# Reshaping a nanobody for a DUF2218 domain-containing protein

An arginine near the start of the chain is the most distinctive residue of the site considered here. Its long, positively charged side chain stands on a β-strand, on a surface that also offers several glutamates, a few threonines and some nonpolar residues. The target is a DUF2218 domain-containing protein, and the sequence shown may be one domain of it. The binder is a nanobody, a single antibody domain that usually meets its target through three variable loops, CDR1, CDR2 and CDR3. Every structure and every outcome below was computed, and none was measured.

Target sequence: MPLSRAEIATPSGERLMSRLCQHWAHKFDVEQSEQQATITFEAGTCLMYAEPERLLVSIETLEEEHLDQLEGVVESHLVRMAKDEPLEIVWEN

Starting nanobody sequence: DVQLVESGGGSVQAGGSLRLSCAASGKTLRDFSMGWFRQAPGKEREGVAAGIASSSATYYADSVKGRFTVSLDNAENTVYLQMNSLKPEDTALYYCAARELLSGSRKRVTKGNYWGQGTQVTVSS

Co-folded model of the target and the binder:
């Protein structure tokens, strides 16, 4: 199973996670609690876990091509939603 | 570490149904992504369906959407694949696979996949 993970240092993990879920709630299945969220796309899932000083992100697909696409989509949306907060996002496989 | 054992394979006529099971031992499924892959003779292994044990998230290959359903039972430490409306092109060796997810409480992440030995599904016309 193609899988990518990122550990993002941020004090804003819950806020970023919630905004991402709100953005896609009308288009995809979103399941959210206080610290965890799952967004189910057509070809994969994004799991997020928010801690006080970091946001953990996992992306899993059935195909490598879709993994690369979802990494880019999730990363660009997180960066935009962070506005003035710089995020360092490093995907590990 | 983690052992995966598939069962439920067999032969059916086209249009029939089968239910595959994959029992995990060694660790609980809660921290894992679980999925099904298949390989027909002379073809590459392909992803079929997967789910995340800590949520209700599931996703499928286009060729099986609407016919196959993956489900996870954390209490029984087992993942299932319900296969309905089977076609001859579904004939393959079906593998269960697991991969440990990042969690907020975990300090170390296992990077490799765990695989079962496979269970044969044969669909005749």
């Amino acid at each position: 199973m193609p899988l990518s993970r990122a550990e993002i240092a941020t004090p804003s993990g819950e806020r970023l996670m919630s905004r991402l879920c709100q953005h896609w709630a009308h288009k995809f299945d979103v399941e959210q609690s206080e610290q965890q969220a799952t967004i189910t796309f057509e070809a994969g899932t994004c799991l997020m876990y928010a801690e006080p000083e970091r946001l953990l992100v996992s992306i899993e697909t059935l195909e490598e091509e879709h993994l690369d696409q979802l990494e880019g989509v999730v990363e660009s949306h997180l960066v935009r939603m962070a506005k003035d907060e710089p995020l360092e996002i490093v995907w590990e496989n | 570490d983690v052992q995966l054992v598939e069962s439920g394979g067999g032969s059916v006529q086209a249009g029939g149904s089968l239910r595959l099971s994959c029992a995990a031992s060694g660790k609980t499924l809660r921290d894992f992504s679980m999925g099904w892959f298949r390989q027909a003779p002379g073809k590459e292994r392909e992803g079929v369906a997967a789910g995340i044990a800590s949520s209700s998230a599931t996703y499928y290959a286009d060729s099986v959407k609407g016919r196959f359903t993956v489900s996870l039972d954390n209490a029984e430490n087992t993942v299932y694949l319900q296969m309905n409306s089977l076609k001859p092109e579904d004939t393959a060796l079906y593998y269960c696979a697991a991969r440990e997810l990042l969690s907020g409480s975990r300090k170390r992440v296992t990077k490799g996949n765990y695989w079962g030995q496979g269970t044969q599904v044969t669909v005749s016309s």

The arginine is Arg5. Glu7, Glu31 and Glu60 also lie on strands of the site, while Met1, Pro2, Ala43 and Gly44 lie in loops. Nanobody residues are numbered sequentially along the chain, not by an antibody scheme. Each variant was compared with the reference, meaning the best design up to that point, which at first was the starting nanobody.

1. The first variant carried Arg106→Thr, in CDR3 of the nanobody. The calculation found it harmless, with no real change in rank, and the reference stayed as it was. The starting nanobody had no confidently modelled placement on the target, so the earlier role of Arg106 cannot be described. In the variant, Thr106 made only slight contact with the target's Glu51 and Arg54. Such a light touch is consistent with a neutral result, though without a dependable starting pose the contacts cannot explain it.

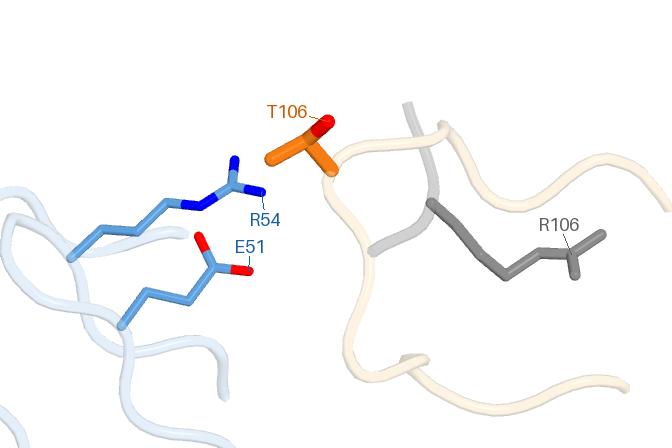
Close-up of Arg106→Thr, with the old side chain in gray, the new one in orange and the target's Glu51 and Arg54 in blue. Throughout, dashed lines are the polar contacts of just the one model drawn; a bond that most other predictions lack is treated as absent in the text.

2. The next variant carried Ser54→Ile, in CDR2. It ranked far higher than the starting nanobody and became the new reference. No contact could be assigned with confidence to Ser54 beforehand. Afterwards, Ile54 lay against the target's Gln36. A likely reason is size: isoleucine offers a much larger nonpolar surface than serine, enough to cover the carbon-rich part of a glutamine side chain.

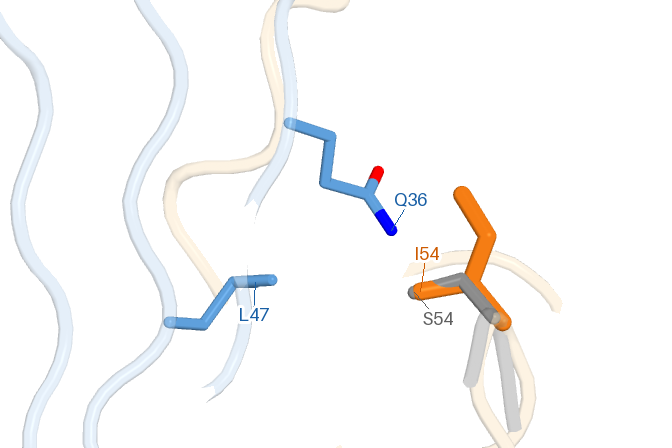
Close-up of Ser54→Ile, with the target's Gln36 and Leu47.

3. Val109→Ile, in CDR3, was tried on the Ile54 reference. The variant was inferior by the score, and the reference was kept. Val109 had rested against the target's Arg5, whereas Ile109 had no lasting contact with the target. Lys111 of the nanobody moved into contact with Arg5, and the hydrogen bond from the side chain of Asn113 to the backbone of Met1 disappeared. Isoleucine is only slightly larger than valine, but the extra bulk may have been enough to disturb a close fit.

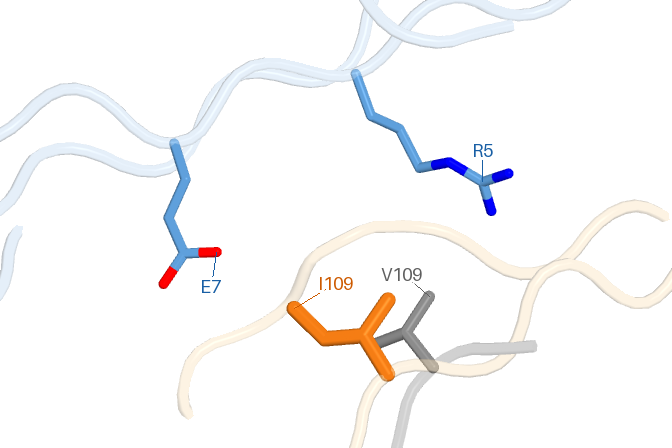
Close-up of Val109→Ile, with the target's Arg5 and Glu7.

4. Gly104→Ala, also in CDR3, was predicted to weaken binding by a large margin, so the reference did not change. Gly104 had lightly touched the target's Tyr49, Glu51 and Leu56. Ala104 settled more firmly against Tyr49, a local gain that came with losses elsewhere: Ile54 no longer met Gln36, and the backbone of Leu102 gave up its hydrogen bond to Ser58. The added methyl group probably took up room that glycine had left free.

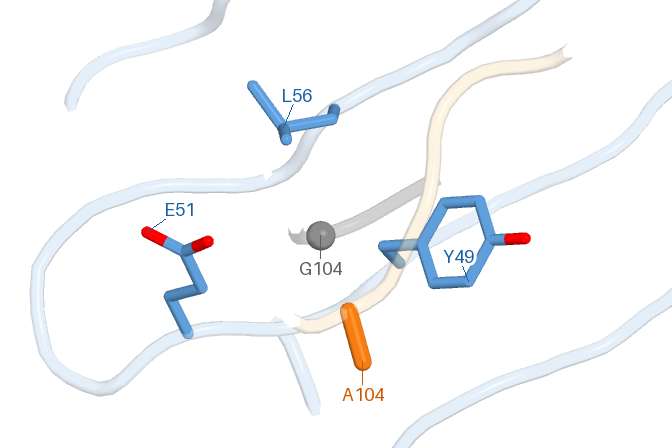
Close-up of Gly104→Ala, with the target's Tyr49, Glu51 and Leu56.

5. Arg99→Lys changed a residue near the start of CDR3. The calculation disfavored it, and the reference was retained. The side chain of Arg99 had formed hydrogen bonds to the backbone of the target's Met1 and Leu3 while lying against both residues. Lys99 kept only the contact with Leu3. Both side chains are positively charged and both sat near Arg5, so charge does not separate them. Arginine can form more hydrogen bonds than lysine, which may account for the difference.

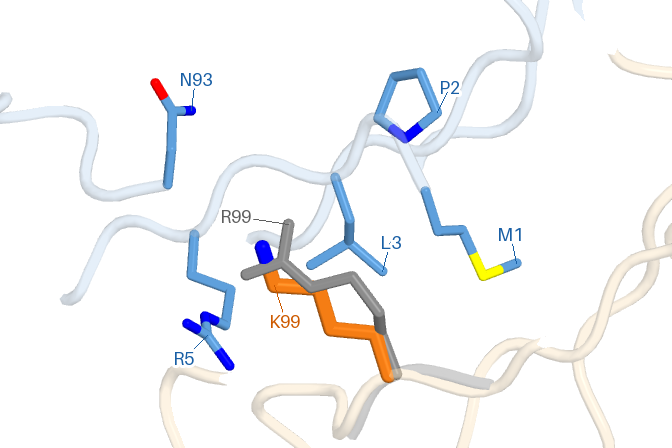
Close-up of Arg99→Lys, with the target's Met1, Pro2, Leu3, Arg5 and Asn93.

6. Asn113→Thr, toward the end of CDR3, was predicted to be harmless. It ranked level with the reference, which was not replaced. Asn113 had touched the target's Met1 and had also formed a side-chain hydrogen bond to its backbone. Thr113 kept the contact but not the hydrogen bond. The inference is that this bond counted for little in the prediction, perhaps because the contact with Met1 survived without it.

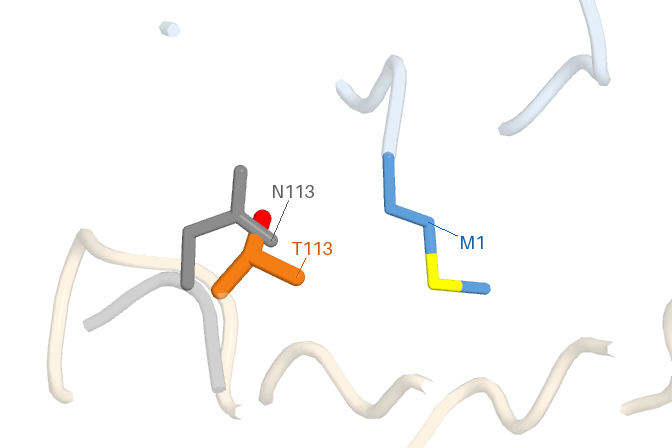
Close-up of Asn113→Thr, with the target's Met1.

7. Val109→Leu returned to the CDR3 position that had earlier received isoleucine. This variant, too, ranked lower than the reference, which stayed in place. Unlike isoleucine, Leu109 kept its contact with Arg5, and the changes appeared elsewhere. Ala57 came to rest on the target's Asp29 and Thr40, and Arg99 formed a salt bridge with Glu60. In exchange, Phe37 lost Pro2, Ile54 lost Gln36, and Ser56 lost a hydrogen bond with Glu31. As with isoleucine, a side chain larger than valine may have been difficult to fit without shifting the rest of the interface.

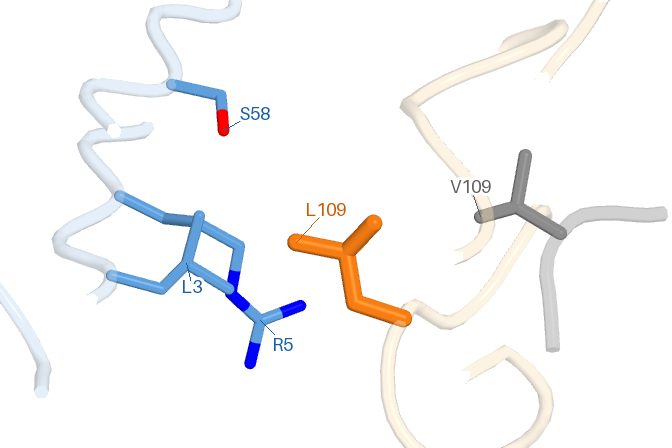
Close-up of Val109→Leu, with the old binder laid onto the new pose and the target's Leu3, Arg5 and Ser58 drawn.

8. Tyr59→Phe, in CDR2, removed a single hydroxyl group. The variant was superior by the score and became the new reference, now carrying both Ile54 and Phe59. Tyr59 had lain against the target's Ala43, Gly44, Glu60, Thr61 and Leu62, with side-chain hydrogen bonds to the backbone of the last three. Phe59 kept all five neighbors and added Thr45, but could not make those hydrogen bonds. This suggests that the aromatic ring's nonpolar contact mattered more here than the hydroxyl.

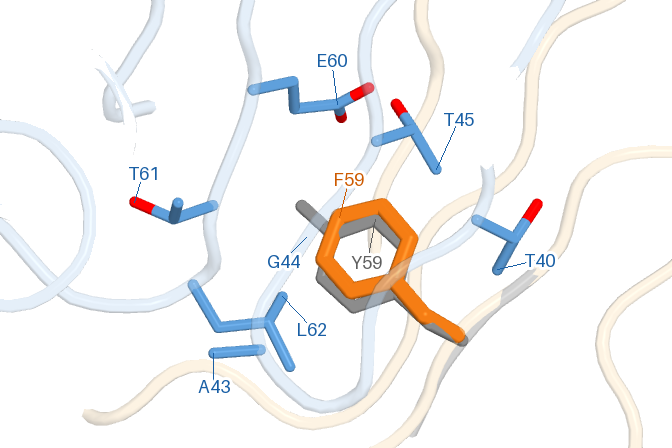
Close-up of Tyr59→Phe, with the target's Thr40, Ala43, Gly44, Thr45, Glu60, Thr61 and Leu62.

9. Glu100→Asp, in CDR3, shortened an acidic side chain while preserving its charge. It was predicted to be harmful, and the reference remained. Before and after the substitution, the backbone of residue 100 formed a hydrogen bond to the target's Arg5. The recorded contacts therefore do not explain the lower rank.

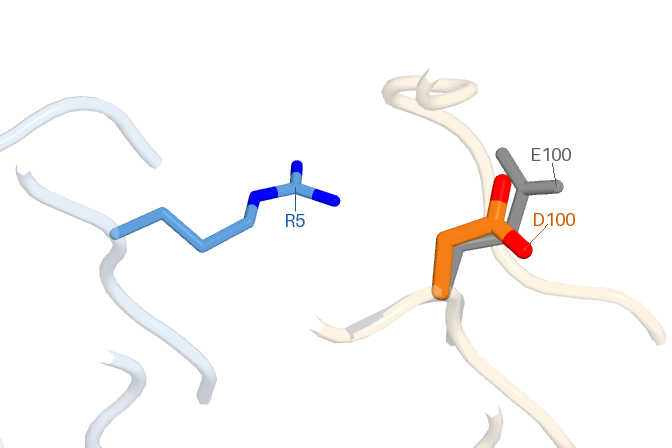
Close-up of Glu100→Asp, with the target's Arg5.

10. Lys107→Leu, farther along CDR3, was strongly disfavored by the calculation, and the reference was kept. Lys107 had only grazed the target's Arg54. Leu107 made similarly slight contact with Glu7, Arg54 and Leu56. Two hydrogen bonds were lost elsewhere: one from the side chain of Arg99 to the backbone of Leu3, the other from the backbone of Thr110 to Arg5. A nonpolar leucine may be poorly suited to a spot beside charged Glu7 and Arg54, although such light contacts leave the size of the drop largely unexplained.

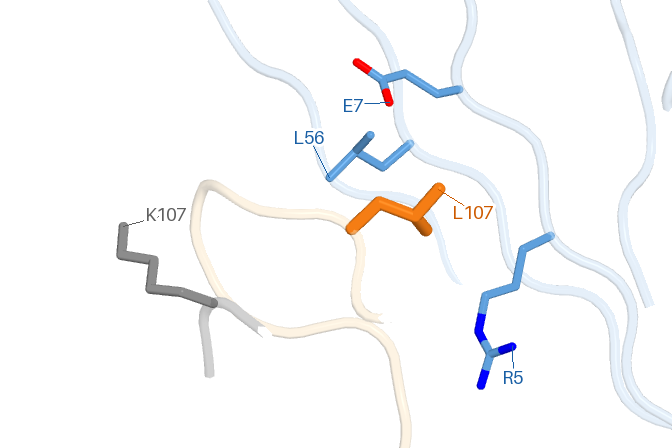
Close-up of Lys107→Leu, with the old binder laid onto the new pose and the target's Arg5, Glu7 and Leu56 drawn.

11. Ala57→Tyr placed a large aromatic side chain in CDR2. The variant ranked far lower, leaving the reference unchanged. Ala57 had made slight contact with the target's Thr38, Thr40 and Thr45. With Tyr57, the model no longer gave a placement that could be trusted, so no new contacts can be described. The simplest inference is that tyrosine was too bulky for a place where alanine sat close to the target.

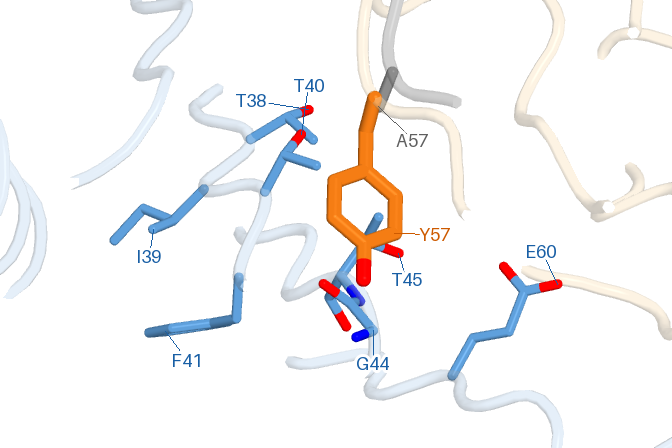
Close-up of Ala57→Tyr, with the variant laid onto the earlier design's pose and the target's Thr38, Ile39, Thr40, Phe41, Gly44, Thr45 and Glu60 drawn.

12. Arg99→Glu reversed the charge at a CDR3 position already tested with lysine. It was predicted to weaken binding greatly, and the reference stood. Glu99 kept contact with Leu3 and gained a salt bridge with the target's Arg5, where two positive charges had been close together. It lost the hydrogen bonds to the backbone of Met1 and Leu3, along with the contact with Met1. Val109 also left Arg5, and Asn113 lost its hydrogen bond to the Met1 backbone. The new charge attraction apparently did not make up for what arginine had supplied.

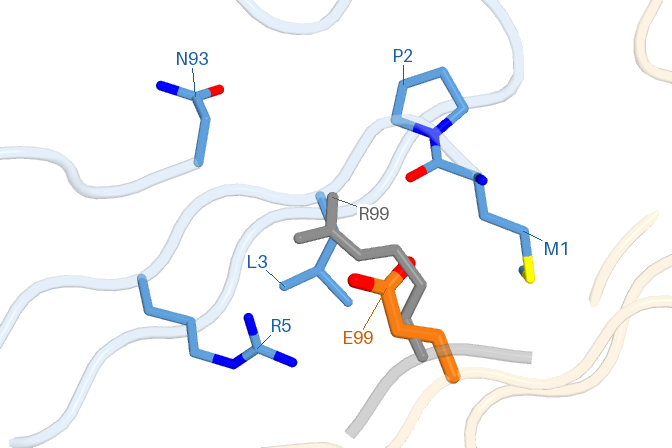
Close-up of Arg99→Glu, with the target's Met1, Pro2, Leu3, Arg5 and Asn93.

13. Glu100→Val replaced the acidic side chain with a nonpolar one. The result was far inferior by the score, and the reference was retained. The backbone hydrogen bond from residue 100 to Arg5 survived, as it had with aspartate. Around it, however, Arg99 lost its side-chain hydrogen bond to the Leu3 backbone, Val109 lost contact with Arg5, and Thr110 lost its backbone hydrogen bond to Arg5. A negative charge may suit the neighborhood of Arg5, but the aspartate result shows that charge alone was not enough.

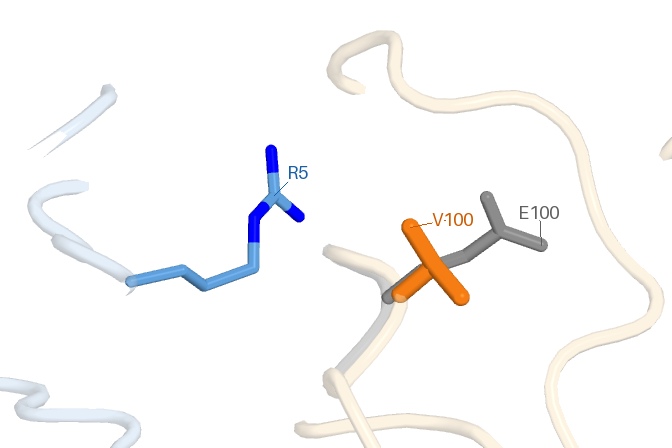
Close-up of Glu100→Val, with the target's Arg5.

14. Arg99→Phe put an aromatic ring where arginine had been. It was predicted to be very harmful, and the reference did not change. Phe99 still lay against Met1, but its contact with Leu3 and both side-chain hydrogen bonds were gone. Phe37 also lost Pro2, Ala97 lost Met1, and the Thr110 backbone lost its hydrogen bond to Arg5. Phenylalanine's side chain cannot form arginine's hydrogen bonds, a likely part of the cost. Removing a positive charge from beside Arg5 brought no visible benefit.

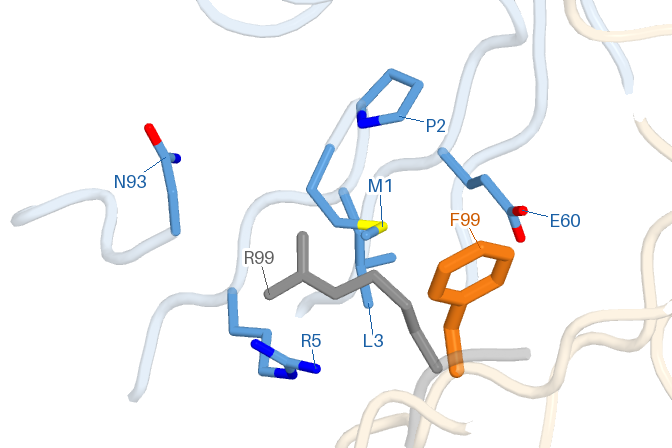
Close-up of Arg99→Phe, with the target's Met1, Pro2, Leu3, Arg5, Glu60 and Asn93.

15. Leu102→Gln, in the middle of CDR3, exchanged a nonpolar side chain for a polar one of similar size. The variant ranked far below the reference, which was kept. Leu102 had rested against the target's Arg5 and Leu56, and its backbone had formed a hydrogen bond to Ser58. Gln102 held no steady contact at all. Phe37 separated from Pro2, while Ala97 and Arg99 separated from Met1. Glutamine's polarity probably made it a poor partner for Leu56.

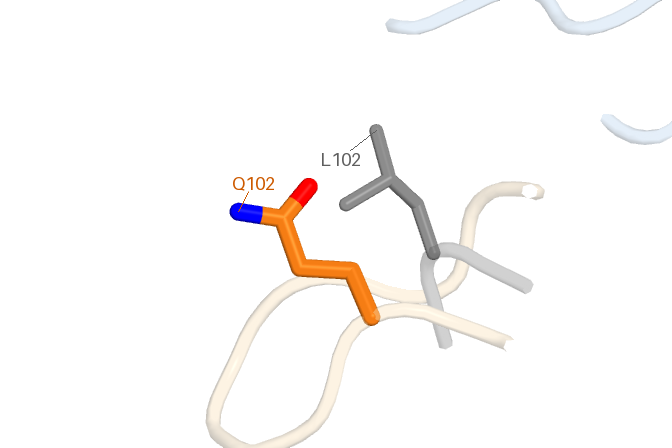
Close-up of Leu102→Gln, with the old binder laid onto the new pose and no target residue close enough to be drawn.

16. Thr110→Trp introduced a very large side chain late in CDR3. It was disfavored by the calculation, so the reference stayed. The backbone of Thr110 had formed a hydrogen bond to Arg5, and Trp110 had no lasting contact with the target. The bulk of tryptophan may have kept the backbone from its earlier position.

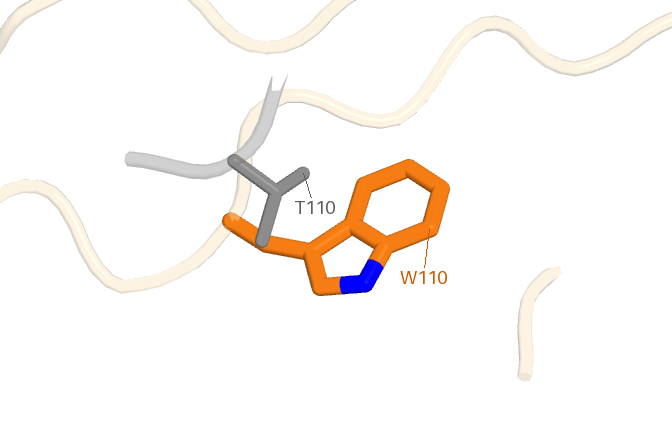
Close-up of Thr110→Trp, with no target residue close enough to be drawn.

The best design overall was therefore the starting nanobody with Ser54→Ile + Tyr59→Phe. It ranked far higher than the start, and its placement on the target was modelled with confidence.

Final nanobody sequence: DVQLVESGGGSVQAGGSLRLSCAASGKTLRDFSMGWFRQAPGKEREGVAAGIAISSATFYADSVKGRFTVSLDNAENTVYLQMNSLKPEDTALYYCAARELLSGSRKRVTKGNYWGQGTQVTVSS

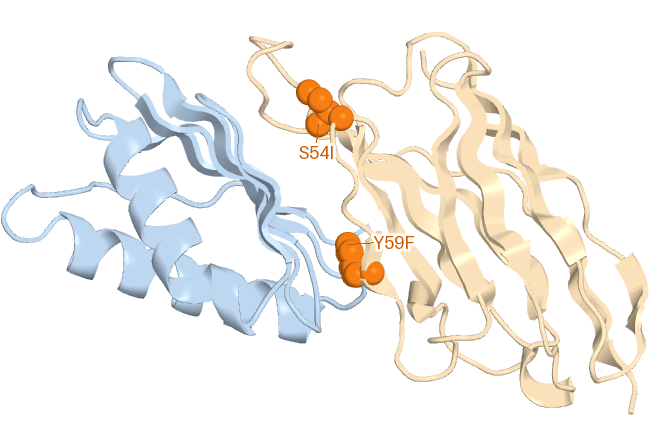
The whole final complex, with the target in pale blue, the binder in pale orange, and the side chains that differ from the start shown as orange spheres.

What does this target want from a binder? The predictions favor a CDR2 that presents nonpolar surface: isoleucine at 54 against Gln36, and phenylalanine at 59 over the stretch formed by Ala43, Gly44, Thr45, Glu60, Thr61 and Leu62. Between them, position 57 should stay small, since tyrosine there cost the model its confident placement.

In CDR3, the predictions favor arginine at 99, where its side chain can form hydrogen bonds to the backbone of Met1 and Leu3. Lysine, glutamate and phenylalanine all ranked lower, even though arginine sits near the like-charged Arg5. Leucine at 102 suits Arg5 and Leu56 better than glutamine does. Valine at 109 did better than either larger aliphatic residue, glycine at 104 better than alanine, and threonine at 110 better than tryptophan. Glutamate is preferred at 100 and lysine at 107, for reasons the contacts leave partly open. Positions 106 and 113 appear more tolerant, each having accepted threonine without a change in rank.

Other modelled contacts were never tested by substitution: Ser33 with Glu60, Phe37 with Met1 and Pro2, Ser56 with Glu31, Ala97 with Met1, and Leu101 with Leu47. They are reasonable to preserve, but their importance is unknown.

The main things to avoid are added bulk where CDR3 lies close to Arg5, and the loss of arginine's hydrogen bonds at 99. One new contact is also a poor guide by itself: alanine at 104 and glutamate at 99 each gained one, yet both ranked far lower as contacts elsewhere were lost.